Target, Antirestriction protein: MKQTFGQVFNTHPLLETHFYNMADRVSGGDYKGGSWNDSEPSEGVLYAKLNSPQEKIKATNPAAYVETEVSTDAFSIVVNLYFWSDLSFQLTGELKELAIKRFHALRDWAVNEHPDAGDIYQLTD

Starting binder, a nanobody numbered sequentially along its chain: QVQLVESGGGLVQAGDSLRLSCAASGRTSRIYVVAWFRQAPGKEREFVAAIRISRGNTYYADSVRGRFTISKDNAKNTVNLRMNSLKSEDTAIYYCAASVAPPGGQLGPEGMYHYWGQGTQVTVSS

A model of the two together, with the target as the first chain:
């Protein structure tokens, strides 16, 4: 069953705070807030998409020594990928399985179909 | 789903070498990290070595650095642990573990791995 981010956060409010903390961490502090809305660019591919005046935001993958400015949409995707990855390690049961499913569905689509696929690949490798 | 099967364990003498293999099956394209852990009788399971599949970076516990080598064989879909200069302290059940999402921190904690093999016994007699 598909669950929107609104449904996940309503059921699990601490995950919403964790999500925003992840956005700050991925950006190294360059993220300045905004609203996040569900996006489904393809069947079964879901992510929270940032609506922000920032057109470009810094994103980092410290383990790979990657730090680059990306479109706000690519930034959104990277944050979602790290969020689900982190949850896949910390949670159990249905939420863990959801996290693994969401991570791979989003990443597979993004690295093959998104205009910023190269950046997304490097930032989540 | 990913399944991991260890092989290559056995009884050897101190100073000998052994090669362990971890065969992965299922959705192996999703694997980010493969690691070896070991558990000696009466002790907690401990990290031995890890390899990041995409980049090839390797990581070792201090107790095995210089003696053990972790490597991947993409053609066989295996990750191998070559163990040289074995000591009685290396006697343990060796477990293969894999993560299917990028770990955000150090690779030593067991919580960084989604799937585990059944283990293979290595016994080093003096």
């Amino acid at each position: 069953m598909k669950q929107t981010f609104g449904q996940v956060f309503n059921t699990h409010p601490l995950l919403e705070t964790h999500f925003y903390n992840m956005a700050d961490r991925v950006s190294g502090g360059d993220y300045k807030g905004g609203s996040w809305n569900d996006s489904e660019p393809s069947e079964g591919v879901l992510y929270a998409k940032l609506n922000s005046p920032q057109e470009k935001i810094k994103a980092t993958n410290p383990a790979a020594y990657v730090e680059t400015e990306v479109s706000t949409d690519a930034f959104s995707i990277v944050v979602n990928l790290y969020f689900w990855s982190d949850l896949s390690f910390q949670l159990t049961g249905e939420l863990k399985e959801l996290a693994i499913k969401r991570f791979h569905a989003l990443r597979d689509w993004a690295v093959n179909e998104h205009p910023d696929a190269g950046d997304i690949y490097q930032l989540t490798d | 789903q990913v399944q991991l099967v260890e092989s290559g364990g056995g009884l050897v003498q101190a100073g000998d070498s052994l090669r362990l293999s971890c065969a992965a099956s299922g959705r192996t394209s999703r694997i980010y990290v493969v690691a070896w852990f070991r558990q000696a009788p009466g002790k907690e399971r401990e990290f031995v070595a890890a390899i990041r599949i995409s980049r090839g970076n390797t990581y070792y516990a201090d107790s095995v650095r210089g003696r053990f080598t972790i490597s991947k064989d993409n053609a066989k879909n295996t990750v191998n642990l070559r163990m040289n200069s074995l000591k009685s302290e290396d006697t343990a059940i060796y477990y293969c573990a894999a993560s299917v999402a990028p770990p955000g921190g150090q690779l030593g904690p067991e919580g960084m791995y989604h799937y585990w093999g059944q283990g293979t016994q290595v016994t080093v007699s003096s």

Nothing here was measured: all structures and effects on binding are a model's predictions.

## Mutant 1

Problem: Is any binding benefit predicted from changing the binder's Val100 to Gly and Pro103 to Phe?

Solution: None. The pair is a large predicted liability, and the starting design remains the reference. In that design's CDR3 loop, the backbone of Val100 hydrogen-bonds to target His104, and Pro103 rests against target Phe89. The mutant cannot be placed reliably on the target. Adding glycine and removing proline may both loosen the loop, but their effects cannot be separated.

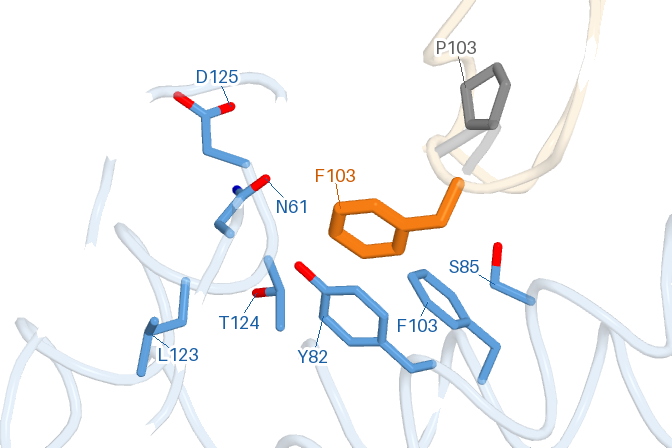
Binder Pro103 to Phe near target Tyr82, Ser85 and Phe103, with the old side chain gray, the new one orange and target residues blue. Throughout, dashed lines are the polar contacts of just the one model drawn; a bond that most other predictions lack is treated as absent in the text.

## Mutant 2

Problem: Does Pro102 to Gly make the modelled binder stickier to the target?

Solution: No, it is predicted to be far less sticky, so the reference stands. Pro102, in CDR3, lies against target Ser85 and Phe103 and hydrogen-bonds to Ser85 through its backbone. With glycine, the model finds no convincing bound arrangement. This position probably needs a side chain to fill the space and restrain the loop.

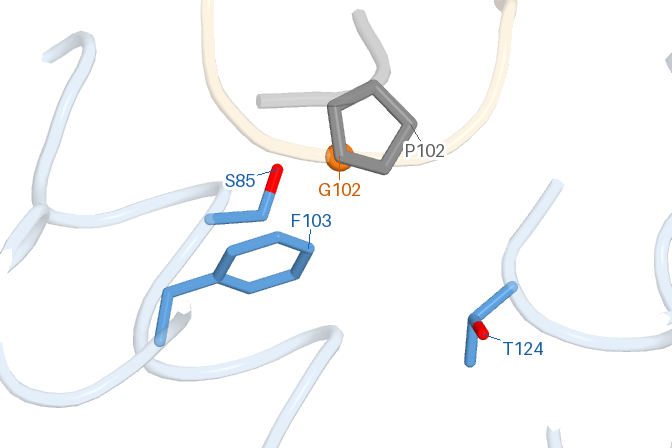
Binder Pro102 to Gly, with target Ser85, Phe103 and Thr124.

## Mutant 3

Problem: Is predicted binding preserved, improved or reduced following Tyr32 to Trp?

Solution: Reduced, and the change is dropped. Tyr32, in CDR1, touches target Phe103 and Asp125 and hydrogen-bonds to target Arg107. Tryptophan touches all three without that bond. Elsewhere, binder Val100 gains contact with target Ile100, while binder Arg55 loses target Ala64. The larger ring may be too bulky to sit here without shifting its neighbours.

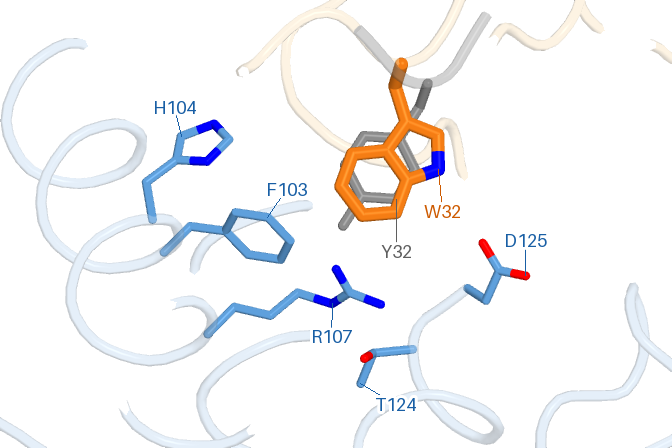
Binder Tyr32 to Trp, with target Phe103, Arg107 and Asp125.

## Mutant 4

Problem: Does the model find any binding benefit from Pro102 to Thr?

Solution: No benefit and no harm are predicted, so proline stays. Threonine keeps the backbone hydrogen bond to target Ser85 and the contact with target Phe103. It stops packing against Ser85, but reaches target Tyr82 and Thr124 and hydrogen-bonds to the latter's backbone. Binder Tyr32 meanwhile loses contact with target Asp125. Gains and losses may cancel, and proline's ring appears dispensable.

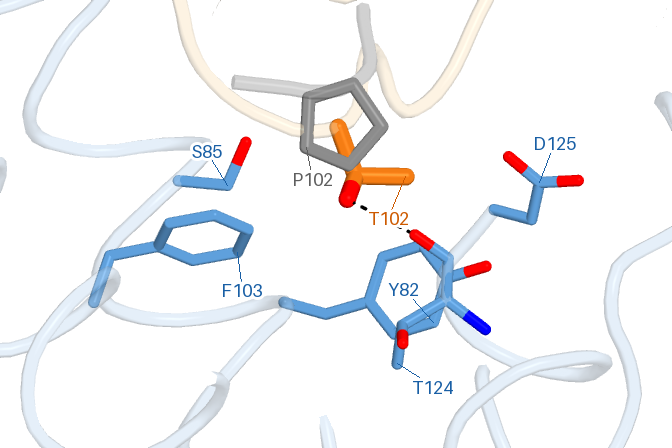
Binder Pro102 to Thr, with target Tyr82, Ser85, Phe103 and Thr124.

## Mutant 5

Problem: Are Gly104 to Leu and Tyr113 to Trp together expected to make the binder stickier?

Solution: Yes, stickier in the prediction, and this mutant becomes the reference. Both positions are in CDR3. Gly104 has no lasting contact, whereas leucine settles against target Arg25 and Tyr82. Position 113 only grazes target Phe89 with either ring. Other contacts shift too, with binder His114 gaining a backbone hydrogen bond to target Lys96 and binder Tyr32 losing target Phe103. Leucine's new packing is the likelier cause, though this pair alone cannot establish that.

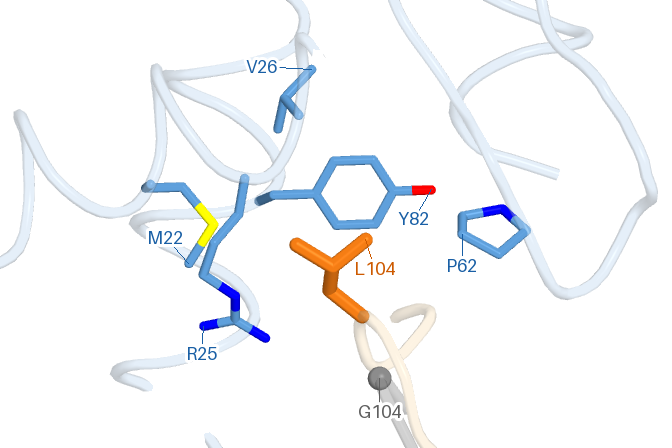
Binder Gly104 to Leu, with target Arg25, Pro62 and Tyr82.

## Mutant 6

Problem: Following Tyr32 to Phe, is modelled binding preserved, improved or reduced?

Solution: Improved, and Phe32 joins the reference. By now Tyr32 packs only against target Asp125, and its hydrogen bond to target Arg107 is gone. Phenylalanine lies against target Phe103, Arg107 and Asp125, while binder Pro102 gains contact with target Thr124. Shedding the hydroxyl probably lets the ring fit more snugly. Tryptophan touches the same three residues yet fares worse, which suggests that size matters.

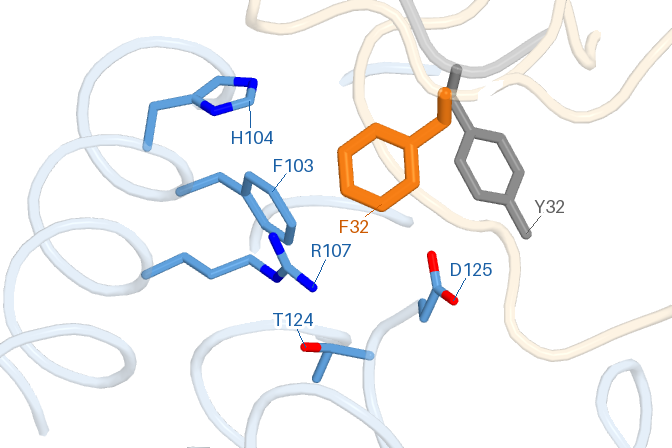
Binder Tyr32 to Phe, with target Phe103, Arg107 and Asp125.

## Mutant 7

Problem: Is there any predicted binding benefit from Arg30 to Leu with Pro103 to Ile?

Solution: The model shows neither benefit nor harm, and neither change is kept. In CDR1, Leu30 leans on target His104 just as arginine does. In CDR3, Ile103 takes over proline's contact with target Phe89. Aliphatic side chains seem able to supply this packing without arginine's charge or proline's ring.

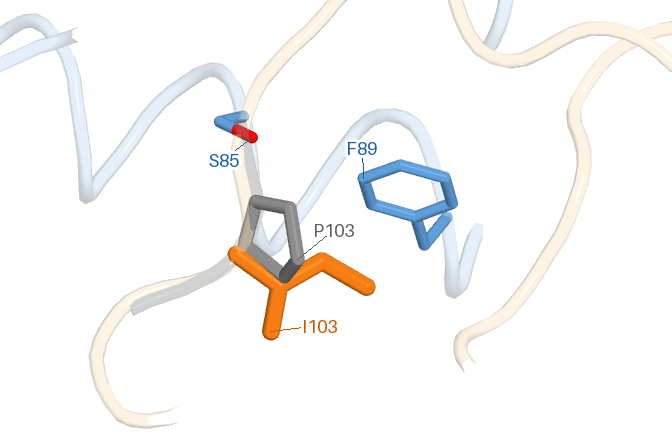
Binder Pro103 to Ile, with target Ser85 and Phe89.

## Mutant 8

Problem: Does Leu104 to Gly make this binder stickier in the model?

Solution: No, it is predicted to be less sticky, so leucine stays. In the reference, Leu104 nestles against target Arg25, Pro62 and Tyr82, and glycine holds none of these contacts. Binder Pro102 also loses target Tyr82 and Thr124, though it regains packing against Ser85. Because Trp113 is still present, this reversal isolates leucine's contribution, which probably comes from covering nonpolar target surface.

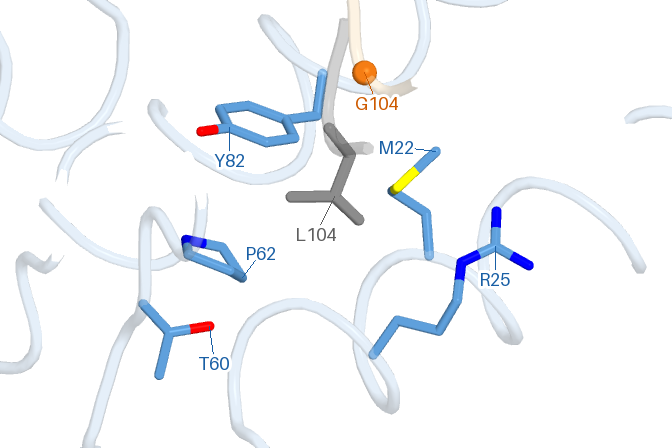
Binder Leu104 to Gly, with target Arg25, Pro62 and Tyr82.

## Mutant 9

Problem: Is computed binding preserved, improved or reduced following Trp113 to Tyr and Tyr115 to Leu?

Solution: Preserved, and the reference keeps Trp113 and Tyr115. Either ring at 113 merely brushes target Phe89. Tyr115, also in CDR3, skims target Glu97 and Ile100, while leucine makes no lasting contact. Elsewhere, binder Arg30 gains a salt bridge to target Asp108, and binder His114 loses its bond to target Lys96. Both changed positions seem peripheral, consistent with Leu104 driving the gain in mutant 5.

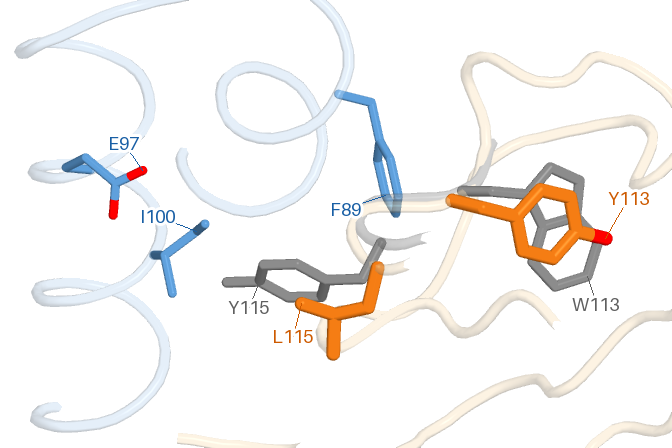
Binder Trp113 to Tyr and Tyr115 to Leu, with target Phe89, Glu97 and Ile100.

## Mutant 10

Problem: Is any binding benefit expected from His114 to Asp?

Solution: None. It is a severe predicted liability and is discarded. His114, in CDR3, packs against target Ser88, Phe89, Lys96 and Ile100, hydrogen-bonding to Ser88 and, through its backbone, to Lys96. The aspartate mutant yields no dependable complex. A short, charged side chain is probably a poor substitute for a ring among these partly nonpolar neighbours.

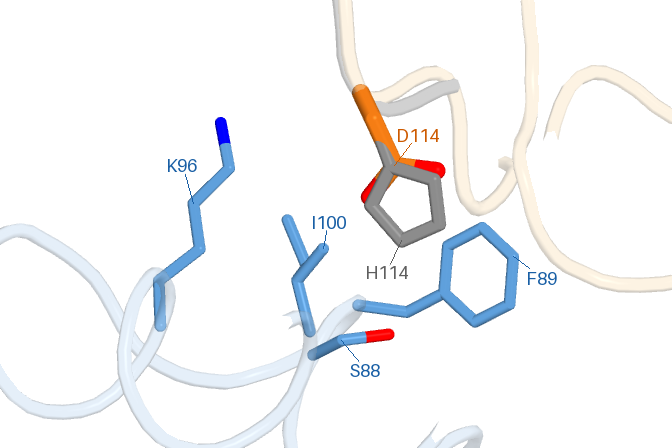
Binder His114 to Asp, overlaid on the reference complex, with target Ser88, Phe89, Lys96 and Ile100.

## Mutant 11

Problem: In the present reference, is Pro102 to Thr predicted to make the binder stickier?

Solution: Yes, the model makes it stickier, and Thr102 is carried forward. Proline here already touches target Tyr82, Phe103 and Thr124 and has a backbone hydrogen bond to target Ser85. Threonine keeps all of this and adds a hydrogen bond to the Thr124 backbone, presumably through its hydroxyl. Nearby, binder Leu104 trades packing on target Arg25 for Asp86, and binder Pro103 leaves target Phe89. The same change is neutral in mutant 4, so its value seems to depend on the surrounding binder, perhaps on Leu104 or Phe32.

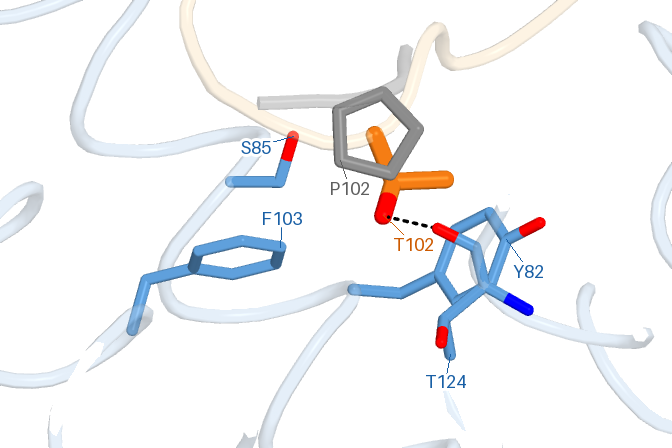
Binder Pro102 to Thr, with target Tyr82, Ser85, Phe103 and Thr124.

## Mutant 12

Problem: Is predicted binding preserved, improved or reduced following Arg30 to Pro and Gly105 to Ser?

Solution: Greatly reduced, and both changes are dropped. Pro30 keeps arginine's contact with target His104, and Ser105, in CDR3, grazes target Ala63 as glycine does. The contacts do not explain the loss. Either change could restrict a backbone shape that its loop needs, but neither is tested alone.

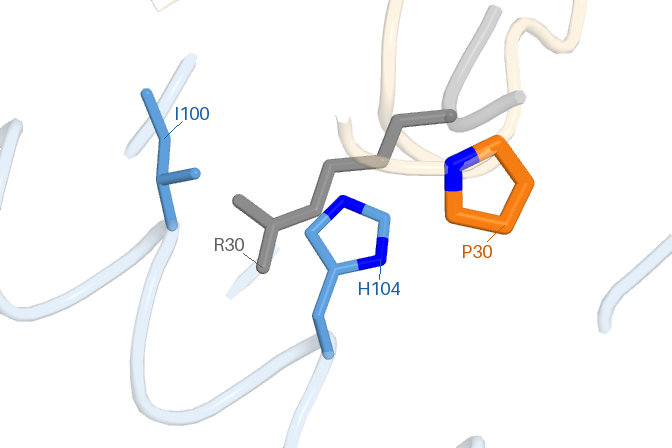
Binder Arg30 to Pro, with target Ile100 and His104.

## Mutant 13

Problem: Does the model find any binding benefit from Gln106 to Glu?

Solution: None. It is predicted to be a major liability, so glutamine stays. Gln106, in CDR3, hydrogen-bonds to the backbone of target Pro62 and to target Tyr65, against which it also packs. With glutamate, the model cannot settle on a placement. Glutamate has nearly the same shape, but its charged form cannot donate a hydrogen bond, so the loss of the amide is a likely cause.

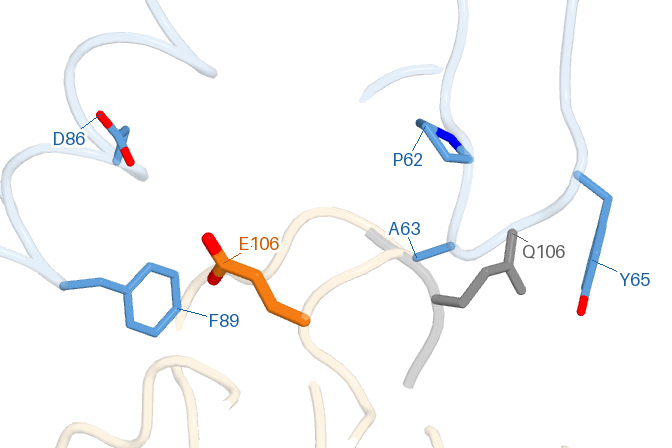
Binder Gln106 to Glu, overlaid on the reference complex, with target Pro62, Tyr65 and Asp86.

## Mutant 14

Problem: Does His114 to Glu make the modelled binder stickier to the target?

Solution: No, it is predicted to be much less sticky, and the reference holds. His114 still bonds to target Ser88 and Lys96 and lies against Ser88, Phe89 and Ile100. Glutamate, like aspartate, leaves the binding geometry uncertain. Since extra length does not help, the trouble is probably the negative charge, the missing ring or both.

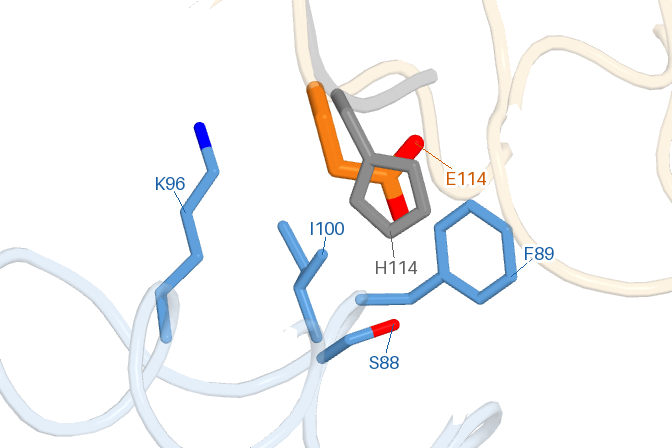
Binder His114 to Glu, overlaid on the reference complex, with target Ser88, Phe89, Lys96 and Ile100.

## Mutant 15

Problem: Following Leu104 to Tyr, is computed binding preserved, improved or reduced?

Solution: Sharply reduced, so leucine is retained. Leu104 now sits against target Tyr82, Asp86 and Phe89, with a backbone hydrogen bond to target Arg25. The tyrosine mutant has no trustworthy bound structure. Its long, rigid ring may overfill a space that leucine fits and glycine leaves empty.

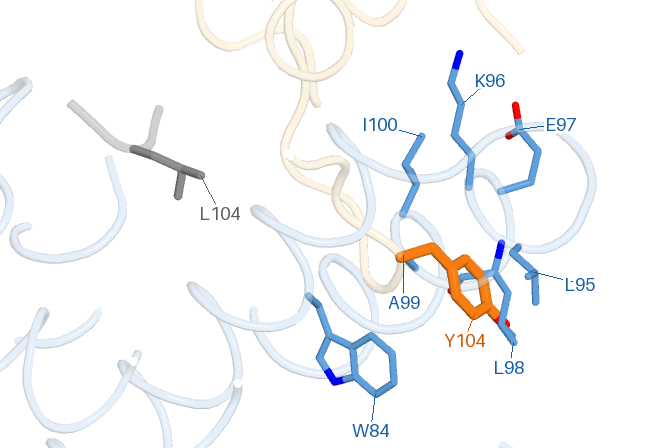
Binder Leu104 to Tyr, overlaid on the reference complex, with target Trp84, Lys96 and Ile100 among the residues drawn.

## What the target wants

The best design is mutant 11, which carries Tyr32 to Phe, Pro102 to Thr, Gly104 to Leu and Tyr113 to Trp. It is predicted to bind far better than the starting design, with a confidently modelled interface.

Its sequence: QVQLVESGGGLVQAGDSLRLSCAASGRTSRIFVVAWFRQAPGKEREFVAAIRISRGNTYYADSVRGRFTISKDNAKNTVNLRMNSLKSEDTAIYYCAASVATPLGQLGPEGMWHYWGQGTQVTVSS

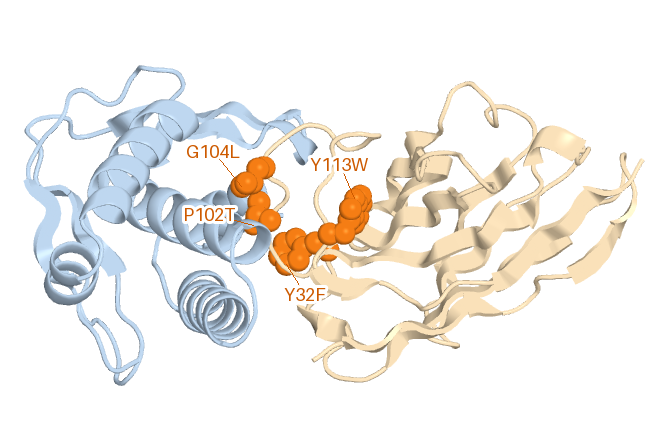
The whole final complex, with the target pale blue, the binder pale orange and side chains that differ from the start as orange spheres.

The predictions favor a binder whose CDR3 fits closely against the target's helices. They favor threonine at 102, which packs against target Tyr82 and Phe103 and bonds to the Thr124 backbone, and a medium-sized nonpolar leucine at 104 beside target Tyr82 and Phe89. Gln106 offers an amide to target Pro62 and Tyr65, and His114 supplies both a ring and hydrogen bonding around target Ser88 and Phe89. In CDR1, a plain phenyl ring at 32 does best against target Phe103, Arg107 and Asp125. Binder Arg52 and Ser54, in CDR2, also engage target Asp125, but are never varied.

Binder positions 30, 103, 113 and 115 appear more forgiving, judging from paired changes. The predictions argue against acidic side chains at 106 and 114, glycine at 102 or 104, and the larger rings of Trp32 and Tyr104. They also disfavor Gly100 combined with Phe103, and Pro30 combined with Ser105, in the binder.